A minibinder against a universal stress protein from Cytophagales

The binder covers a stretch of loop and short helix on this universal stress protein, along with a neighboring patch of strand, loop and helix. The surface mixes hydrophobic side chains with charged and polar ones. All structures and outcomes here are computed, and none has been measured.

Target sequence: MNTHKTILVPTDFCVPSLNILRLALEEITEPRVNVVLLHCHTLDDSITERLFYSPARIIQDLMTDDFDEALSILRNRFENQIGELQIKLFHGHVQSVFDTLLDTLKIDAIYFSKSYRQHLSKRAFSATPYIVNGVIPYYELDLARRETSFERIKLENLFLN

Starting binder: DYEELEALKSSDLDEDEFKRGLYYALDLYIYRNIGDENFEEDYSEYVEFALSVKEEHEERKNQ

Predicted starting complex, target first:
């Protein structure tokens, strides 16, 4: 049995970034895909943080109720198209480390938006340089193509921020 | 994967150099292996070894 294609979408853990995933799911032709949401995070310069390092704890600390709710709504709306969904971290600032991570995760395609203005906390950085210089096929989405409409459901308006 | 910690274990470094070496070993392991399926279990074992290396270094300095 063949595994489903896996797509990667960057996120800053802000609800508007999930519009990248929504547009990607609307564009793809495969009936079902696995999803990796990637956050680029810089670890604090401390040995204590390395000794107690936990990707699950970092993800939990970054997760807001709004993001978790929006992600749940998106997963329900696209439940037939989304297989596995994972959130992963990238910490290195080296292209080869990024390429190895994506190979390990078996990423087949990347969907991102250069026009999305990420909320970059002190410990966040942009995946864009690594995506465009990498070896995995990538597709740039235009978040402005879906204009706000007064007829939109509250749920869809949440994703248009 | 354990190469950096084993080199550190046999080293004759001062406290600052040792601390930087331990930091580097942990840092390198994290960003090279975080994609692996068993990362959290494997990292827990790596940290246990790192702590034993740290204890051995501290015992030598107290001698």
């Amino acid at each position: 049995m063949n595994t489903h294609k896996t797509i990667l979408v960057p996120t800053d853990f802000c609800v508007p970034s999930l519009n990248i995933l929504r547009l990607a799911l609307e564009e793809i032709t495969e009936p079902r895909v696995n999803v990796v949401l990637l956050h680029c995070h810089t670890l604090d310069d401390s040995i204590t943080e390395r000794l107690f390092y936990s990707p699950a704890r970092i993800i939990q600390d970054l997760m807001t109720d709004d993001f978790d709710e929006a992600l749940s709504i998106l997963r329900n709306r696209f439940e037939n198209q989304i297989g596995e969904l994972q959130i992963k971290l990238f910490h290195g600032h080296v292209q080869s480390v990024f390429d190895t991570l994506l190979d390990t995760l078996k990423i087949d395609a990347i969907y991102f938006s250069k026009s999305y203005r990420q909320h970059l906390s002190k410990r966040a950085f942009s995946a864009t340089p690594y995506i465009v210089n990498g070896v995995i096929p990538y597709y740039e989405l235009d978040l402005a193509r879906r204009e706000t409409s007064f007829e939109r459901i509250k749920l869809e308006n949440l994703f248009l921020n | 994967d354990y190469e950096e910690l084993e080199a550190l274990k046999s080293s004759d470094l001062d406290e600052d150099e040792f601390k930087r070496g331990l930091y580097y070993a942990l840092d390198l392991y994290i960003y090279r292996n975080i994609g692996d399926e068993n990362f959290e279990e494997d990292y827990s074992e790596y940290v246990e070894f790192a702590l034993s290396v740290k204890e051995e270094h501290e015992e030598r300095k107290n001698q």

At the start, the binder's second helix lays Leu22, Tyr23, Leu26 and Ile30 across target Ile47, Arg50, Leu51 and Tyr53, while its Asp27 forms a salt bridge with Arg50. Its third helix reaches target Tyr53 and Pro55. Each step makes replacements in the current lead, the best design so far, and is judged against it.

Changing lysine 54 to isoleucine, in the third helix, is predicted to leave the binder better able to bind. The lysine has no lasting contact, whereas isoleucine grazes target Leu51, and binder Val47 and Tyr43 settle against target Leu51 and Arg50, respectively. A nonpolar side chain probably suits this hydrophobic edge. The variant becomes the current lead.

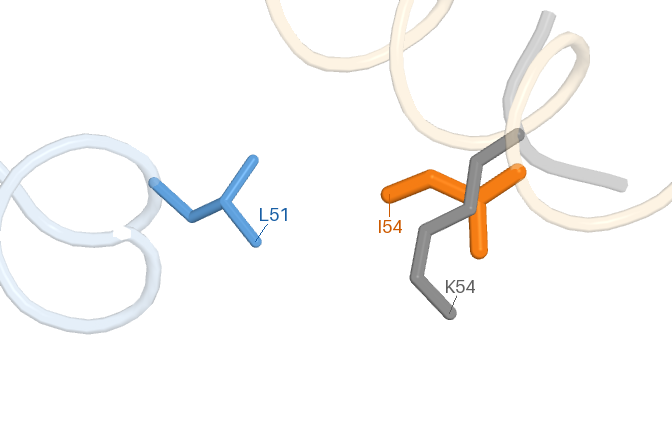
Lysine 54 to isoleucine near target Leu51, with the old side chain gray, the new one orange and target residues blue. These views use one predicted model apiece and draw its polar contacts as dashes; the text goes by what most predictions agree on, which may be fewer bonds.

With leucine 22 to lysine, leucine 26 to isoleucine and aspartate 27 to glutamate, the target is expected to find a far looser partner. No reliable placement emerges. These positions normally cover target Ile47, Arg50 and Leu51; a charge beside Ile47 may be costly, but the replacements cannot be judged separately.

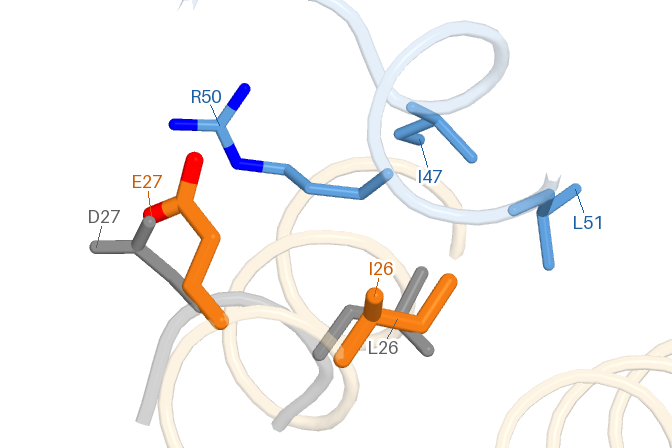
Aspartate 27 to glutamate and leucine 26 to isoleucine, overlaid on the earlier pose by target Ile47, Arg50 and Leu51.

Aspartate 27 to glutamate alone is expected to lower affinity. The salt bridge to target Arg50 dwindles to a faint contact, and binder Leu22 leaves target Ile47. The charge is unchanged, so the extra methylene probably misplaces the carboxylate.

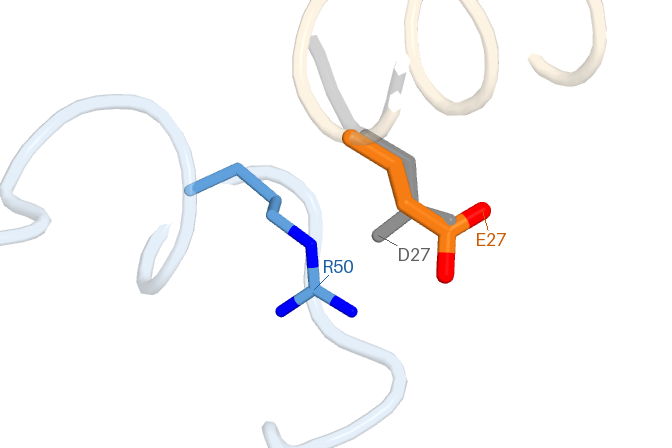
Aspartate 27 to glutamate beside target Arg50.

Change glutamate 40 to isoleucine, in the third helix, and predicted binding goes down. Glutamate hydrogen-bonds to target Ser54 and the backbone of Ala56 while resting against Pro55. Isoleucine keeps only the proline contact, having no polar group to accept those bonds.

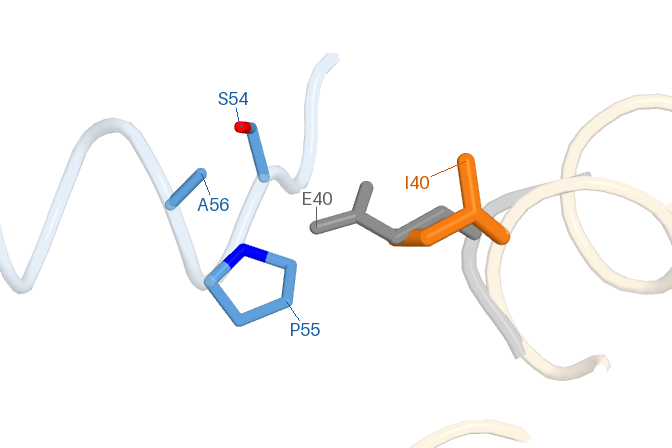
Glutamate 40 to isoleucine at target Ser54, Pro55 and Ala56.

The tyrosine 43 to aspartate variant is predicted to be much less able to bind. Tyrosine lies against target Arg50 and Tyr53 and hydrogen-bonds to the arginine's backbone. Aspartate holds no contact, apparently too short to span the gap.

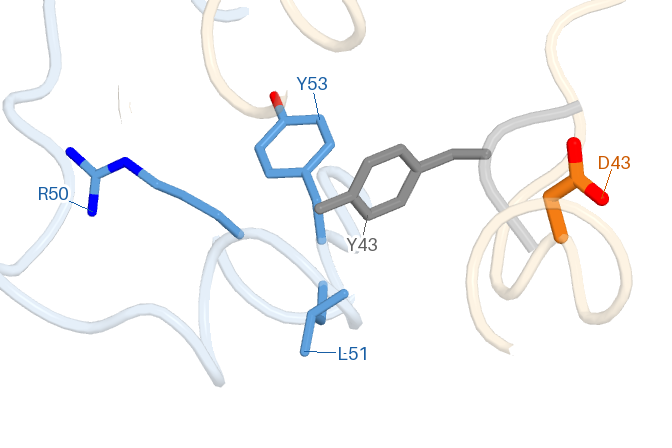
Tyrosine 43 to aspartate near target Arg50, Leu51 and Tyr53.

Given lysine 19 to arginine, leucine 26 to isoleucine and glutamate 40 to aspartate, the binder is modelled as a looser partner. Position 19 trades target Ile47 for a glancing contact with Asp45, position 26 keeps Arg50 but loses Leu51, and the shorter acid at 40 forfeits the bonds to Ser54 and Ala56. Any of these could contribute.

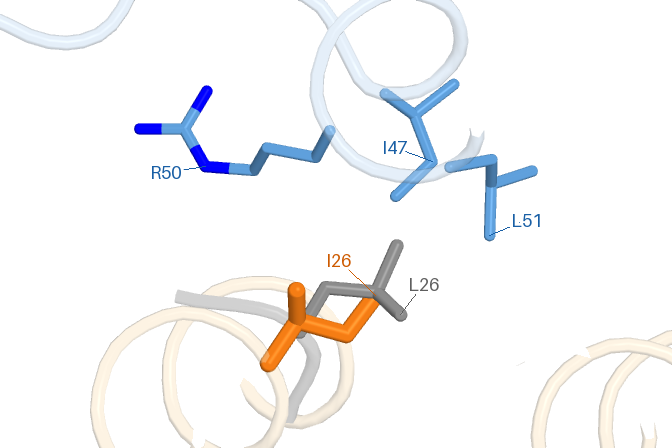
Leucine 26 to isoleucine among target Ile47, Arg50 and Leu51.

Glutamate 40 to lysine is expected to lower affinity sharply. Lysine keeps no stable contact with target Ser54, Pro55 or Ala56. Its amine donates hydrogen bonds where the site seems to need an acceptor, and unlike isoleucine it also loses the proline.

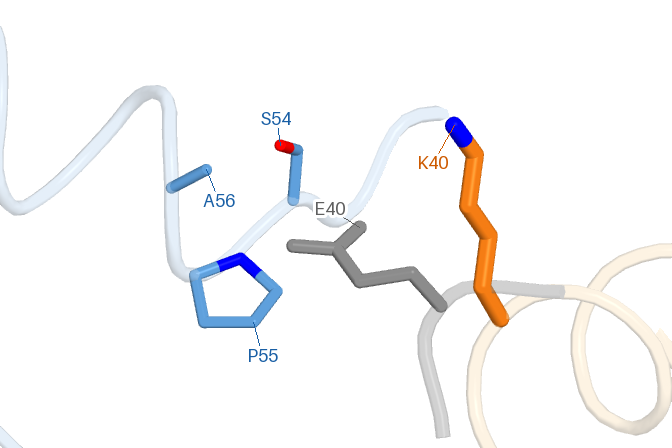
Lysine in place of glutamate 40, near target Ser54, Pro55 and Ala56.

Change tyrosine 43 to methionine, and computed binding falls steeply. Methionine only skims target Arg50 and Tyr53, the backbone hydrogen bond disappears, and binder Glu40 releases target Ser54. Hydrophobic length seems a poor substitute for a rigid ring tipped with a hydroxyl.

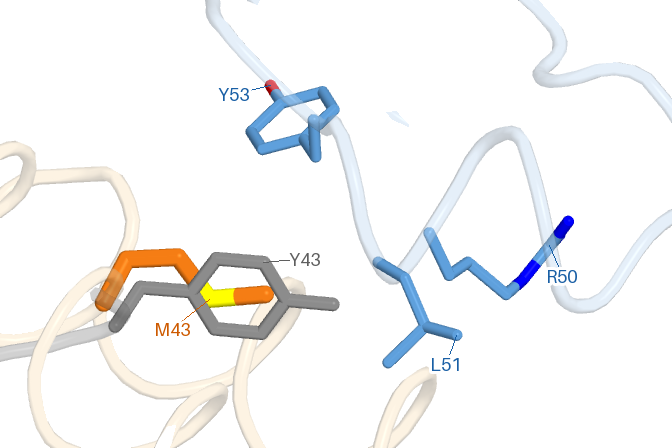
Tyrosine 43 to methionine near target Arg50, Leu51 and Tyr53.

A variant combining lysine 19 to proline, aspartate 27 to phenylalanine and tyrosine 31 to arginine is predicted to be far less able to bind. Its position is uncertain. The old residues meet target Ile47, Arg50 and the His91–Gly92 loop, respectively. Losing the salt bridge and putting proline in a helix are both plausible causes.

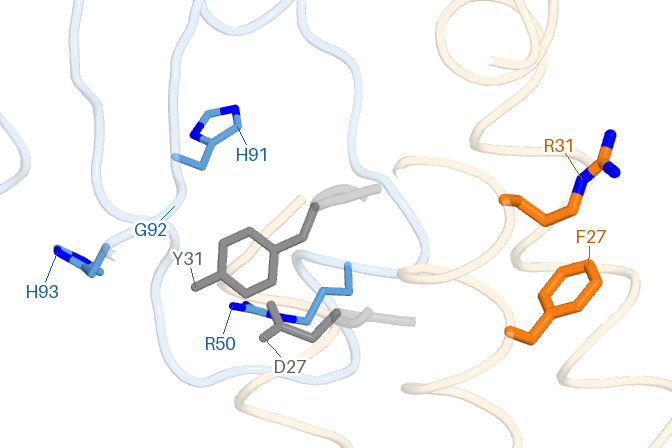
Tyrosine 31 to arginine and aspartate 27 to phenylalanine, overlaid on the earlier pose by target Arg50, His91 and Gly92.

With tyrosine 23 to glutamine, leucine 26 to glutamine and phenylalanine 39 to glycine, the target is expected to find a much looser partner. The glutamines hydrogen-bond to target Asp45 and Arg50, but these positions no longer cover Ile47 and Leu51, and glycine abandons the phenylalanine's place against Tyr53 and Pro55. The binder shifts. New polar bonds apparently fail to repay the lost hydrophobic contact.

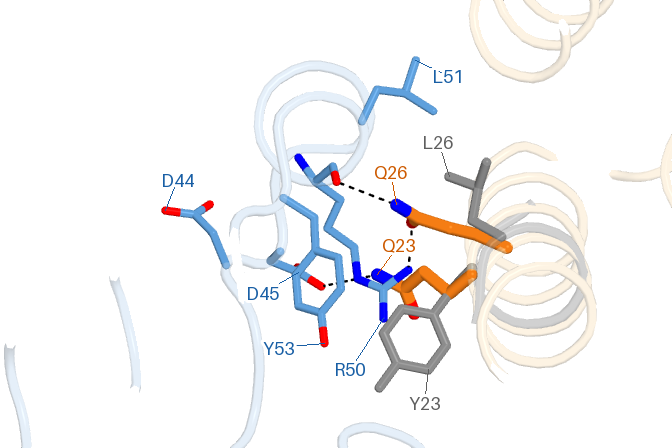
Tyrosine 23 and leucine 26 to glutamine near target Asp45, Arg50 and Leu51, with the old binder overlaid on the new pose.

Together, tyrosine 23 to leucine, glycine 35 to alanine and leucine 51 to glutamine are expected to raise affinity. Leucine 23 gives up hydrogen bonds to target Asp45 and Arg50 but still lies against Ile47 and Arg50. In a binder loop, alanine's methyl turns a slight touch into a firm contact with target Thr104 and Leu105. Binder position 51 makes no lasting contact either way. The added packing may help, though no replacement is tested alone. All three pass into the current lead.

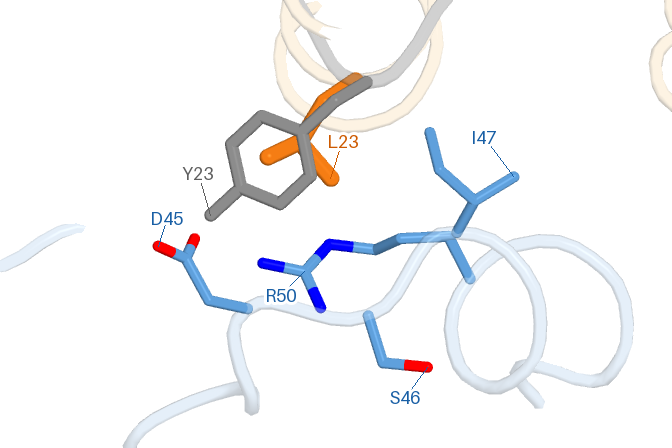
Tyrosine 23 to leucine beside target Asp45, Ile47 and Arg50.

Change isoleucine 34 to threonine, tyrosine 43 to glutamate and alanine 50 to leucine, and predicted binding drops greatly. No dependable binding arrangement is found. Binder Ile34 only brushes target Tyr53 and nearby residues, and binder Ala50 only brushes target Leu51, so earlier steps make the loss of Tyr43 the likeliest cause.

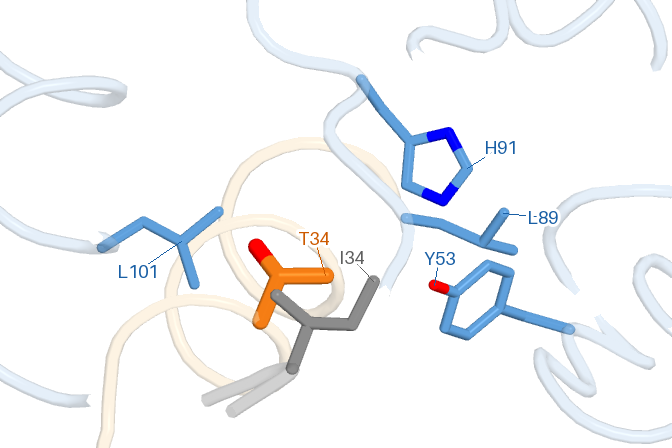
Isoleucine 34 to threonine near target Tyr53, Leu89, His91 and Leu101.

The valine 47 to alanine variant is predicted to be about as able to bind. Both side chains rest against target Leu51, so a methyl seems sufficient. The current lead stays.

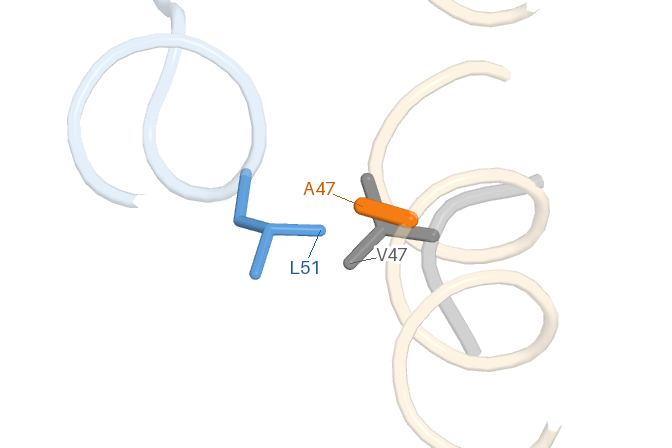
Valine 47 to alanine against target Leu51.

With lysine 19 to leucine, the target is expected to find an essentially unchanged partner. Either residue merely grazes target Ile47, probably too lightly for hydrophobicity to matter. The replacement is not kept.

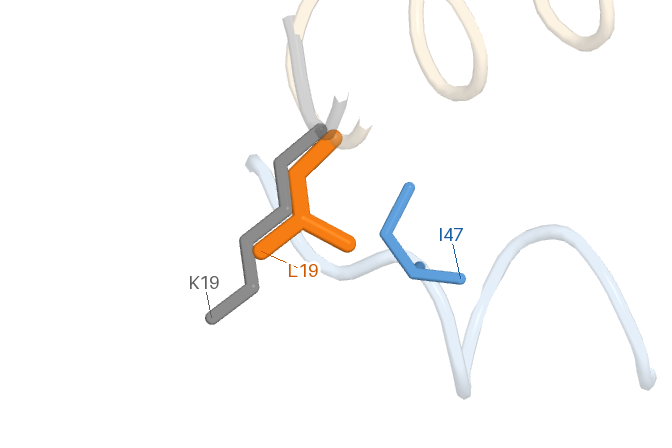
Lysine 19 to leucine near target Ile47.

Aspartate 14 to threonine, tyrosine 31 to valine and valine 47 to alanine are together expected to leave affinity about intact. Position 14 stays off the target. Valine 31 loses target His91 and Gly92 but keeps Val97, while binder Ala47 and Ile54 meet target Leu51. None is carried forward.

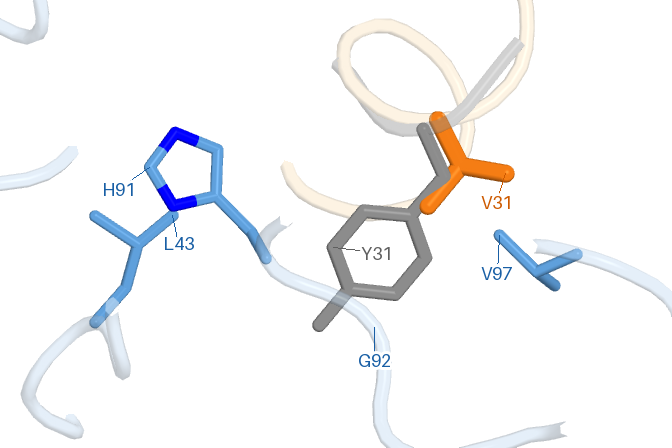
Tyrosine 31 to valine near target His91, Gly92 and Val97.

Change tyrosine 31 to valine, histidine 57 to tyrosine and arginine 60 to lysine, and predicted binding stays roughly put. Positions 57 and 60 never settle against the target, and valine again keeps only Val97, suggesting that the ring's wider reach is dispensable. The current lead stands.

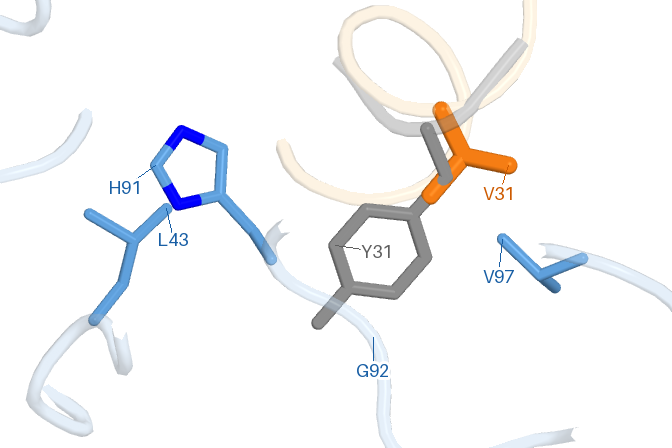
Valine in place of tyrosine 31, by target Leu43, His91, Gly92 and Val97.

A variant with isoleucine 30 to valine, glutamate 40 to arginine and tyrosine 43 to tryptophan is predicted to be far less able to bind. Valine keeps target Tyr53, but arginine loses the Ser54–Ala56 stretch, as lysine does. Tryptophan leaves target Arg50, lying against Tyr53 and bonding to its backbone instead. The changes at 40 and 43 probably matter most.

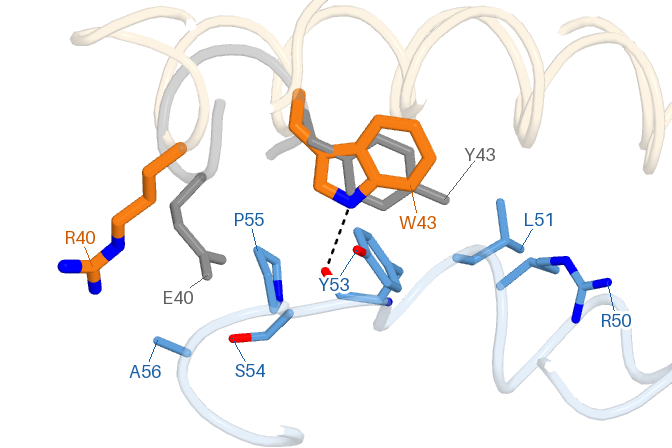
Tyrosine 43 to tryptophan and glutamate 40 to arginine along target Arg50 to Ala56.

The best design overall carries Leu23, Ala35, Gln51 and Ile54. It is predicted to bind far better than the starting binder, with a confidently modelled interface.

Final binder: DYEELEALKSSDLDEDEFKRGLLYALDLYIYRNIADENFEEDYSEYVEFAQSVIEEHEERKNQ

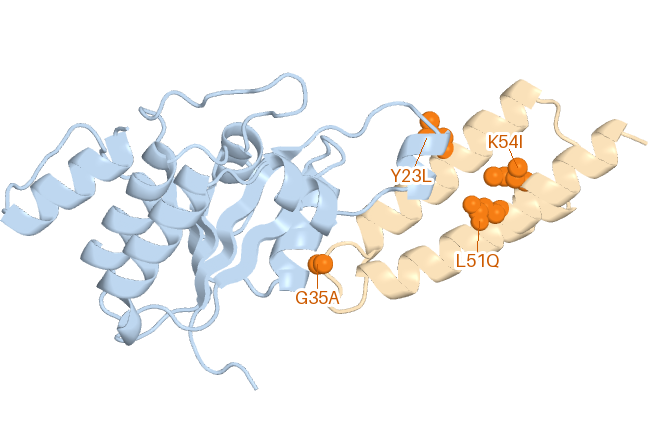
The final complex, with the target pale blue, the binder pale orange and side chains that differ from the start as orange spheres.

The predictions favor a binder that grips the target from Ile47 to Ala56. Binder Asp27 pairs with target Arg50, Tyr43 supplies a ring and a hydroxyl to the same region, and Glu40 offers a long-reaching acceptor to Ser54 and the Ala56 backbone. Lengthening the acid at 27, exchanging the tyrosine at 43, and placing a hydrophobic or positive residue at 40 are all disfavored.

Around these anchors, the predictions favor nonpolar cover: leucines at binder positions 22, 23 and 26 over target Ile47, Arg50 and Leu51, Ile30 and Phe39 against target Tyr53, and Ala35 against target Thr104 and Leu105, although these are tested only in combinations. Isoleucine at binder position 54 is favored on its own. Positions 19, 31 and 47 appear to tolerate leucine, valine and alanine, respectively, whereas trading the central hydrophobic residues for polar ones looks best avoided.